# Substitutions in an antibody against a bacterial winged helix-turn-helix regulator

An aspartate projected from a helix of the target, a bacterial winged helix-turn-helix transcriptional regulator, into the heavy-chain loops of an antibody Fv. There it combined a salt bridge, a backbone hydrogen bond and close packing.

Target sequence: MSTKNREKVIRQFHRQAPLFSALGDPSRIDLLMKLSDGKLHSITELTEGTSVSRQAVTKHLRILEDASLIRGIRKGRESLFRIEPRSLDEAKYTLDEISRQWDQALSRLKAFVEE

Starting antibody: VH: QVQLVQSGAEVKKPGSSVKVSCKASGYPSNFFVIHWVRQAPGQGLEWIGYILFGGTLTEYNQKFKDKATITADESTNTAYMELSSLRSEDTAVYYCARLPRFYSYWGQGTLVTVSS VL: DIQMTQSPSTLSASVGDRVTITCSASSSVSNLHWYQQKPGKAPKLLIYTADNLQSGVPARFSGSGSGTEFTLTISSLQPDDFATYYCHQSYSSPDTFGQGTKVEVK

All structures and changes in binding described here came from computation, not measurement. Numbering is sequential along each chain and follows no antibody scheme.

That aspartate, target Asp89, paired with heavy-chain Arg98 and lay against heavy-chain Phe31 and Val33. Nearby, target Pro85 met heavy-chain Val33, Tyr50, Leu52 and Leu57. Each candidate was built from and compared with the template, the best design up to that point.

## Heavy-chain proline 100 to leucine

Pro100, in CDR-H3, rested against target Glu90. The substitution to leucine was annotated as affinity-enhancing in the prediction, and this candidate became the template.

Leu100 kept Glu90 and also reached target Asp89 and Tyr93, while light-chain Ser55 met target Lys8. The longer aliphatic side chain probably covered the helix better, though releasing proline's backbone constraint may also have helped.

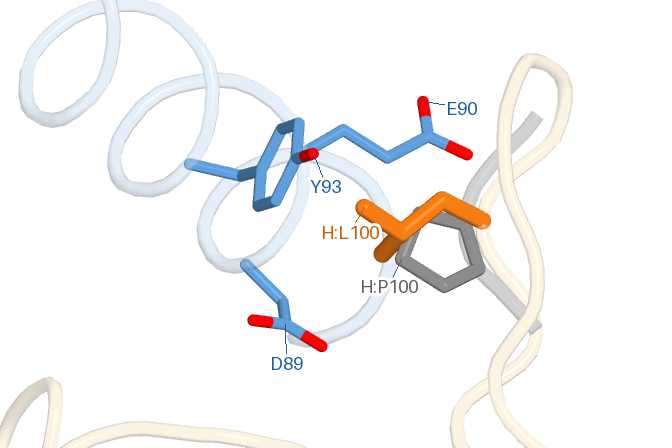
Heavy-chain proline 100 (gray, overlaid on the new pose) to leucine (orange), with target Asp89, Glu90 and Tyr93 in blue. These views use one predicted model apiece and draw its polar contacts as dashes; the text follows the consensus of the predictions, so the two can differ.

## Heavy-chain valine 33 to phenylalanine and light-chain glutamine 54 to glutamate

Val33 touched target Pro85 and Asp89, with a backbone hydrogen bond to the latter, while Gln54 grazed target Lys8. For this pair, predicted binding was far lower.

The candidate could not be placed reliably on the target, so its contacts were unknown. A phenyl ring may have been too bulky for valine's space, but neither substitution was tested alone.

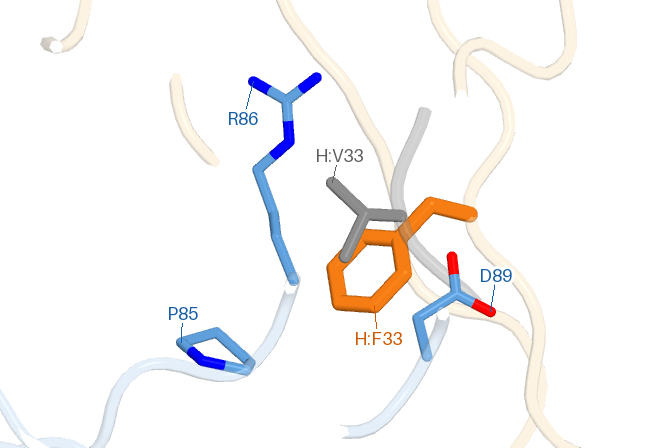
Heavy-chain valine 33 to phenylalanine, with target Pro85, Arg86 and Asp89.

## Heavy-chain arginine 98 to serine and light-chain serine 93 to isoleucine

Arg98 formed the salt bridge to target Asp89, and Ser93 just reached target Arg71. These substitutions left the antibody a weaker predicted binder.

Ile93 settled against Arg71, but Ser98 held no lasting contact, and heavy-chain Phe102 lost target Glu90 and Tyr93. Removing a central charge pair probably cost more than the added packing returned.

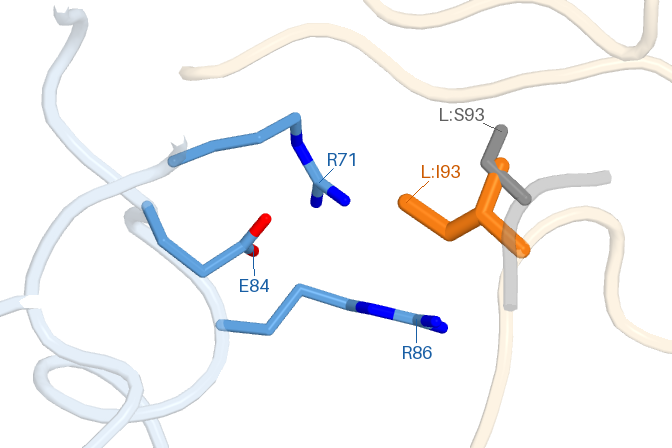
Light-chain serine 93 to isoleucine, with target Arg71, Glu84 and Arg86.

## Heavy-chain phenylalanine 31 to serine and leucine 100 to isoleucine

Phe31 lay against target Leu88, Asp89 and Lys92, and Leu100 against target Asp89, Glu90 and Tyr93. As for this pair, the modelled antibody ended up binding about as well as before, and the template stayed.

Ile100 kept leucine's partners, whereas Ser31 only brushed Asp89 and Lys92. The ring at 31 seemed dispensable, unless isoleucine offset its loss.

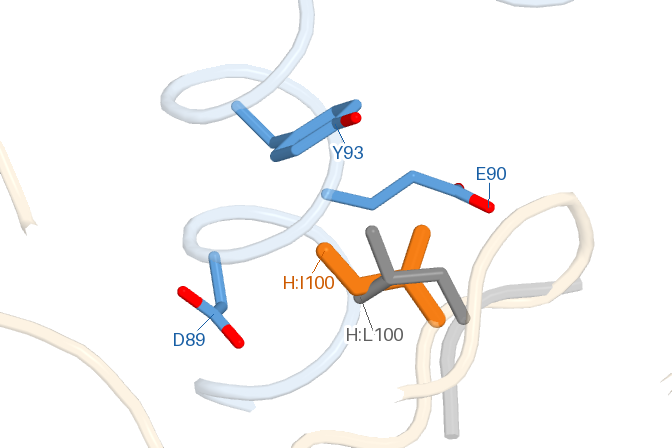
Heavy-chain leucine 100 to isoleucine, with target Asp89, Glu90 and Tyr93.

## Heavy-chain phenylalanine 31 to tryptophan

Phe31, in CDR-H1, still covered target Leu88, Asp89 and Lys92. Introducing tryptophan was predicted to leave binding intact.

Trp31 added target Pro85 and a backbone hydrogen bond to Lys92. These contacts brought no evident benefit, which, alongside the serine result, suggested a position tolerant of size.

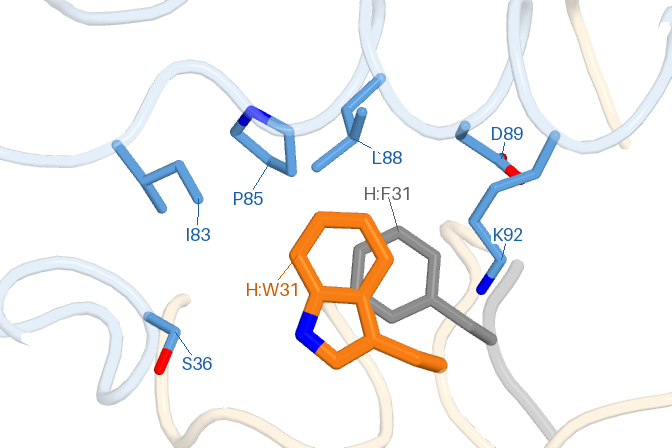
Heavy-chain phenylalanine 31 to tryptophan, with target Pro85, Leu88, Asp89 and Lys92.

## Light-chain serine 55 to glutamate

Ser55, in CDR-L2, sat against target Lys8. In this model, glutamate appeared to leave the antibody no better or worse at binding.

Glu55 touched Lys8 without forming a salt bridge, and heavy-chain Thr58 gained a backbone hydrogen bond to target Arg82. The opposite charges apparently lacked the geometry to pair.

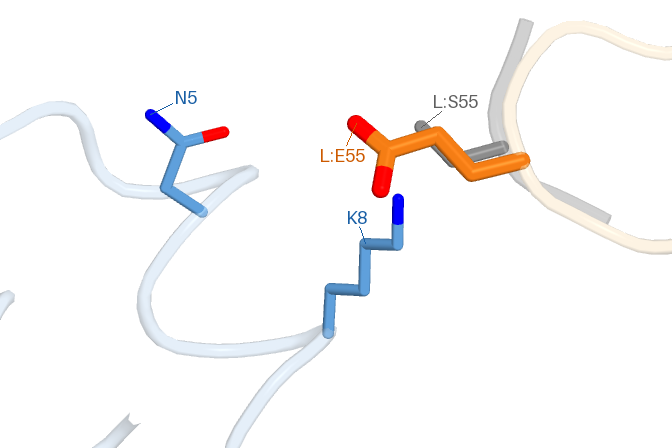
Light-chain serine 55 to glutamate, with target Asn5 and Lys8.

## Heavy-chain tyrosine 103 to phenylalanine

Tyr103, in CDR-H3, leaned on target Tyr93. The computed annotation for phenylalanine was affinity-neutral.

Phe103 preserved that contact, so the hydroxyl it lacked had probably contributed little.

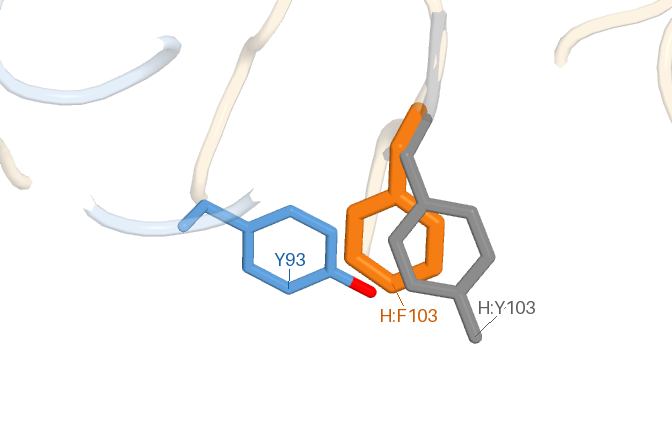
Heavy-chain tyrosine 103 to phenylalanine, with target Tyr93.

## Light-chain leucine 53 to glutamate

Leu53, in CDR-L2, had no persistent contact with the target. For glutamate here, predicted binding was steady.

Glu53 found no partner either, and light-chain Ser55 lost target Lys8. The new charge presumably sat too far from the lysine to matter.

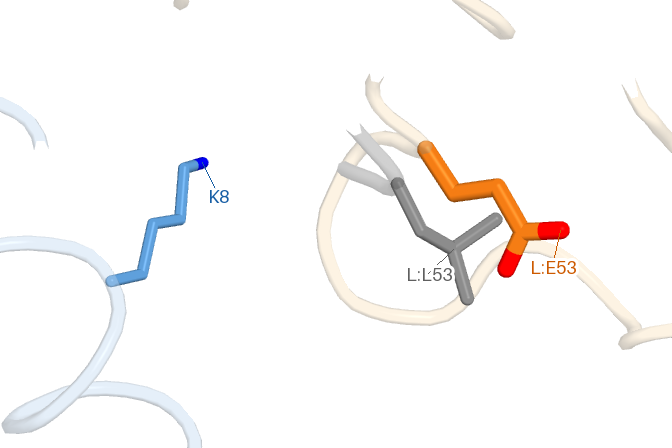
Light-chain leucine 53 to glutamate, with target Lys8.

## Heavy-chain leucine 100 to histidine

Leu100 spanned target Asp89, Glu90 and Tyr93. Histidine left the antibody a weaker binder in the prediction, so leucine stayed.

His100 retained only Glu90. Heavy-chain Phe102 traded target Tyr93 for Arg15 and Gln16, and a new salt bridge from light-chain Asp95 to target Arg71 did not compensate. A flat, polar ring seemed to fit this patch less well than leucine or isoleucine.

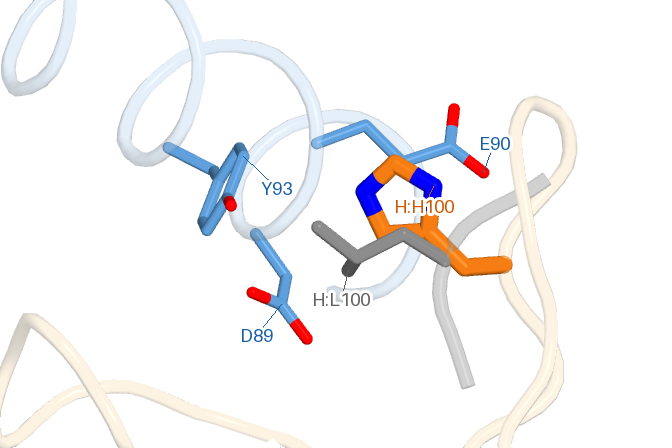
Heavy-chain leucine 100 to histidine, with target Asp89, Glu90 and Tyr93.

## Light-chain leucine 53 to phenylalanine

The template's Leu53 lacked a regular target partner. As for phenylalanine, the antibody ended up with about the same predicted binding.

Phe53 merely skimmed target Lys8. Since neither charge nor bulk mattered here, the position probably lay outside the working interface.

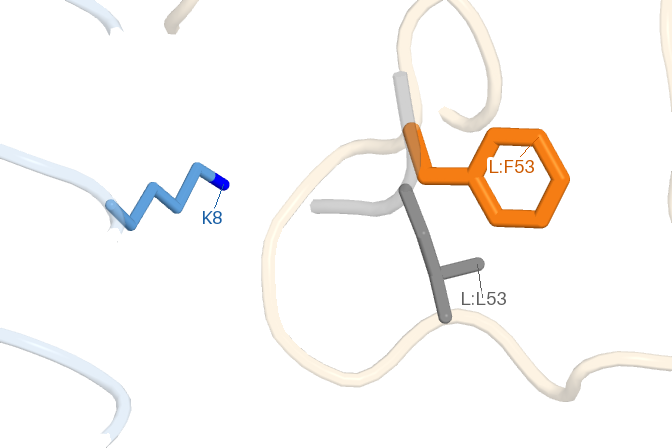
Light-chain leucine 53 to phenylalanine, with target Lys8.

## Heavy-chain serine 29 to aspartate

Ser29, in CDR-H1, made glancing contact with target Lys92 and Asp96. Introducing aspartate left computed binding essentially unchanged.

Asp29 formed a salt bridge with Lys92 but also approached the negative Asp96. Attraction and repulsion may have cancelled, a risk wherever a surface mixes charges.

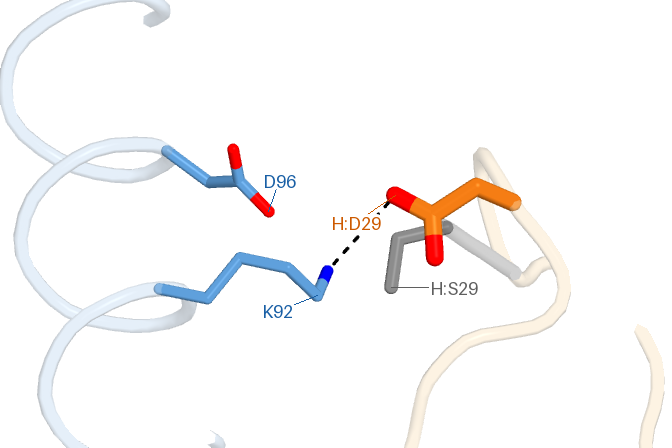
Heavy-chain serine 29 to aspartate, with target Lys92 and Asp96.

## Heavy-chain leucine 57 to isoleucine and leucine 100 to proline

Leu57, in CDR-H2, touched target Arg82 and Pro85, while Leu100 covered target Asp89, Glu90 and Tyr93. In this model, the pair appeared to leave the antibody worse at binding.

The antibody shifted on the target. Ile57 met target Gly38, Pro100 only grazed target Arg86 and Glu90, and heavy-chain Phe102 lost Tyr93. Proline was the likelier cause, since leucine had already outperformed it as a single substitution.

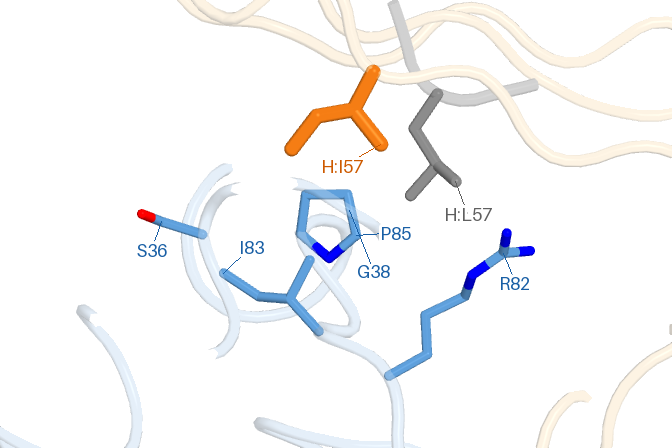
Heavy-chain leucine 57 to isoleucine, with target Gly38, Arg82, Ile83 and Pro85.

## Heavy-chain tyrosine 103 to glutamate

Tyr103 rested against target Tyr93. The predicted annotation for glutamate was affinity-enhancing, and this candidate became the template.

Glu103 kept Tyr93 and formed a salt bridge with target Lys8. Heavy-chain Phe102 and light-chain Tyr48 also closed on that lysine, the former with a backbone hydrogen bond. Meanwhile, light-chain Ser55 released it and light-chain Asn52 lost target Arg15. Because phenylalanine at 103 had changed little, a well-placed negative charge was the likely benefit.

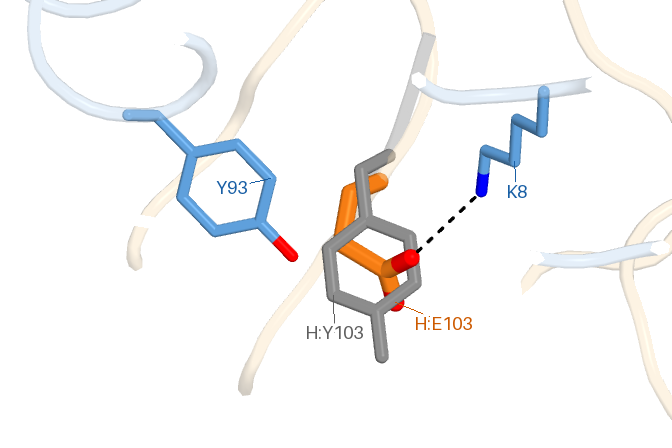
Heavy-chain tyrosine 103 to glutamate, with target Lys8 and Tyr93.

## Heavy-chain isoleucine 34 to leucine and leucine 57 to isoleucine

Ile34 had no consistent target contact, while Leu57 lay against target Gly38, Arg82 and Pro85. For this pair, predicted binding was higher, and both substitutions entered the template.

Leu34 also stayed clear of the target, Ile57 met target Gly38 and Ile83, and heavy-chain Val33 gained target Arg86. Leu34 may have adjusted CDR-H1 from within, or isoleucine's branching may have suited the surface. Neither could be credited alone, particularly as Ile57 had also appeared in a losing pair.

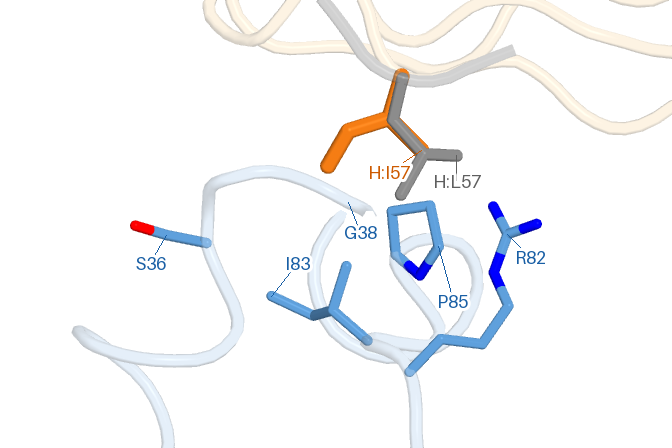
Heavy-chain leucine 57 to isoleucine, with target Ser36, Gly38, Arg82, Ile83 and Pro85.

## Light-chain glutamine 54 to alanine and serine 90 to aspartate

Gln54 now hydrogen-bonded to target Lys8, and Ser90, in CDR-L3, lightly touched target Arg86. These substitutions left the antibody a weaker predicted binder.

Asp90 gained a salt bridge to Arg86, but Ala54 scarcely reached Lys8, and heavy-chain Phe102 and light-chain Tyr48 lost that lysine. Loosening this network plausibly outweighed the new bridge, although the aspartate may have carried its own cost.

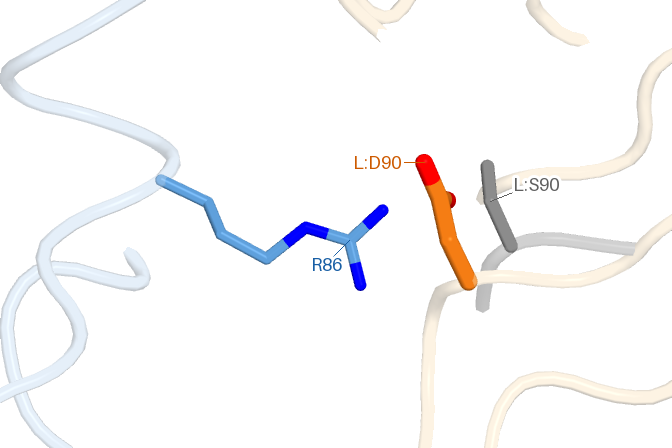
Light-chain serine 90 to aspartate, with target Arg86.

## Light-chain tyrosine 48 to glutamate

Tyr48, a framework residue, flanked target Lys8. Introducing glutamate was predicted to leave binding intact.

Glu48 paired with target Arg15 instead. However, heavy-chain Arg101 came near that same positive charge, and heavy-chain Phe102 lost its backbone hydrogen bond to Lys8. Gains and losses seemingly balanced.

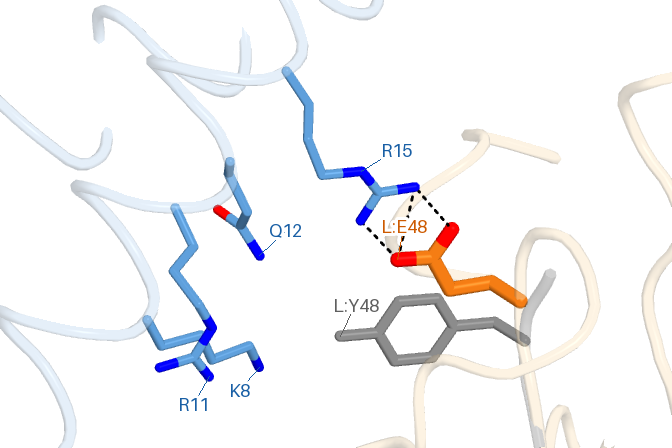
Light-chain tyrosine 48 to glutamate, with target Lys8, Arg11, Gln12 and Arg15.

## Heavy-chain phenylalanine 32 to tyrosine

Phe32, in CDR-H1, made only marginal contact with target Asp89. In this model, tyrosine appeared to leave the antibody no better or worse at binding.

Tyr32 remained just as peripheral, its hydroxyl apparently finding no partner on the target.

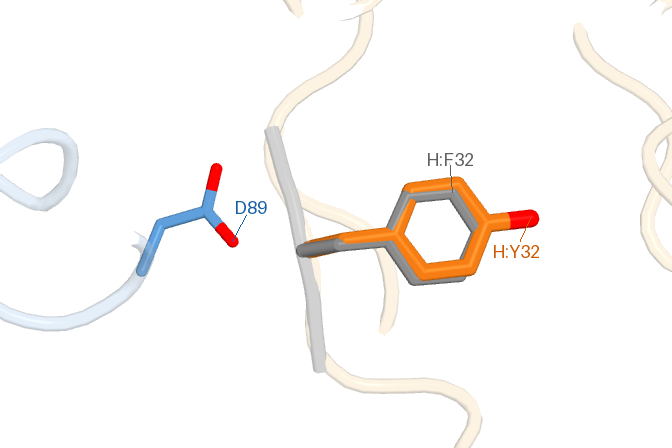
Heavy-chain phenylalanine 32 to tyrosine, with target Asp89.

## Heavy-chain phenylalanine 31 to tryptophan, revisited

In this template, Phe31 touched target Leu88 and Lys92. As for tryptophan, the modelled antibody ended up binding about as well as before, and phenylalanine stayed.

Trp31 added target Asp89, but again a larger ring seemed to offer no net advantage.

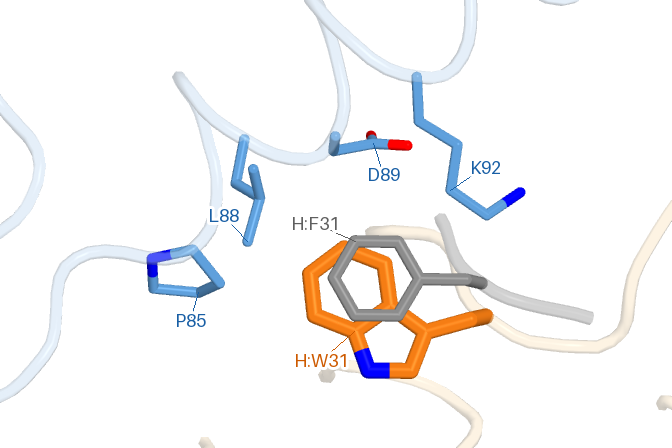
Heavy-chain phenylalanine 31 to tryptophan, with target Pro85, Leu88, Asp89 and Lys92.

## The resulting antibody

The best design carried four heavy-chain substitutions: isoleucine 34 to leucine, leucine 57 to isoleucine, proline 100 to leucine and tyrosine 103 to glutamate. Its predicted binding was far better than that of the starting antibody, with moderate confidence in the modelled interface.

Final antibody: VH: QVQLVQSGAEVKKPGSSVKVSCKASGYPSNFFVLHWVRQAPGQGLEWIGYILFGGTITEYNQKFKDKATITADESTNTAYMELSSLRSEDTAVYYCARLLRFESYWGQGTLVTVSS VL: DIQMTQSPSTLSASVGDRVTITCSASSSVSNLHWYQQKPGKAPKLLIYTADNLQSGVPARFSGSGSGTEFTLTISSLQPDDFATYYCHQSYSSPDTFGQGTKVEVK

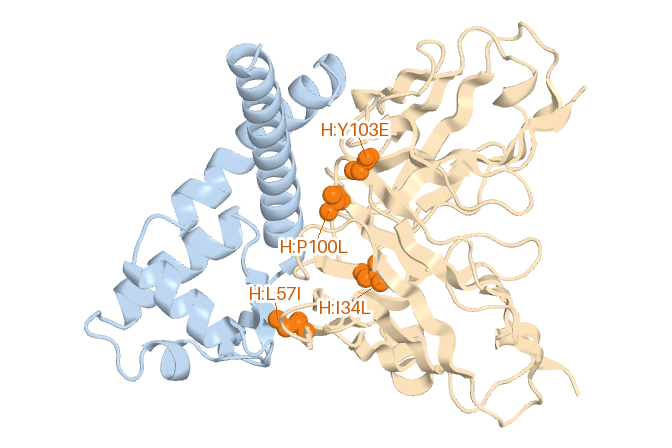
The whole final complex, with the target pale blue, the antibody pale orange and the substituted side chains as orange spheres.

## What the predictions favored

The predictions favored close coverage of the target helix from Pro85 to Tyr93. Heavy-chain position 100 suited a branched aliphatic side chain, leucine or apparently isoleucine, over proline or histidine. Compact Val33 and positive Arg98 in the heavy chain seemed worth preserving at target Asp89, although each was changed only in a pair. Heavy-chain Leu34 and Ile57 were favored together. Heavy-chain Tyr50 and Leu52 against target Pro85 went untested, as did the salt bridges from heavy-chain Glu59 to target Arg71 and light-chain Asp95 to target Arg86.

Target Lys8 offered another anchor, best served by glutamate at heavy-chain 103, with apparent support from heavy-chain Phe102 and light-chain Gln54. Extra bulk at heavy-chain 31 or 32 brought no predicted gain, nor did acids at heavy-chain 29 or light-chain 48, 53 or 55. Overall, the predictions favored charges that could pair without a like charge nearby, and argued against crowding the central helix or giving up the polar contacts around target Asp89 and Lys8.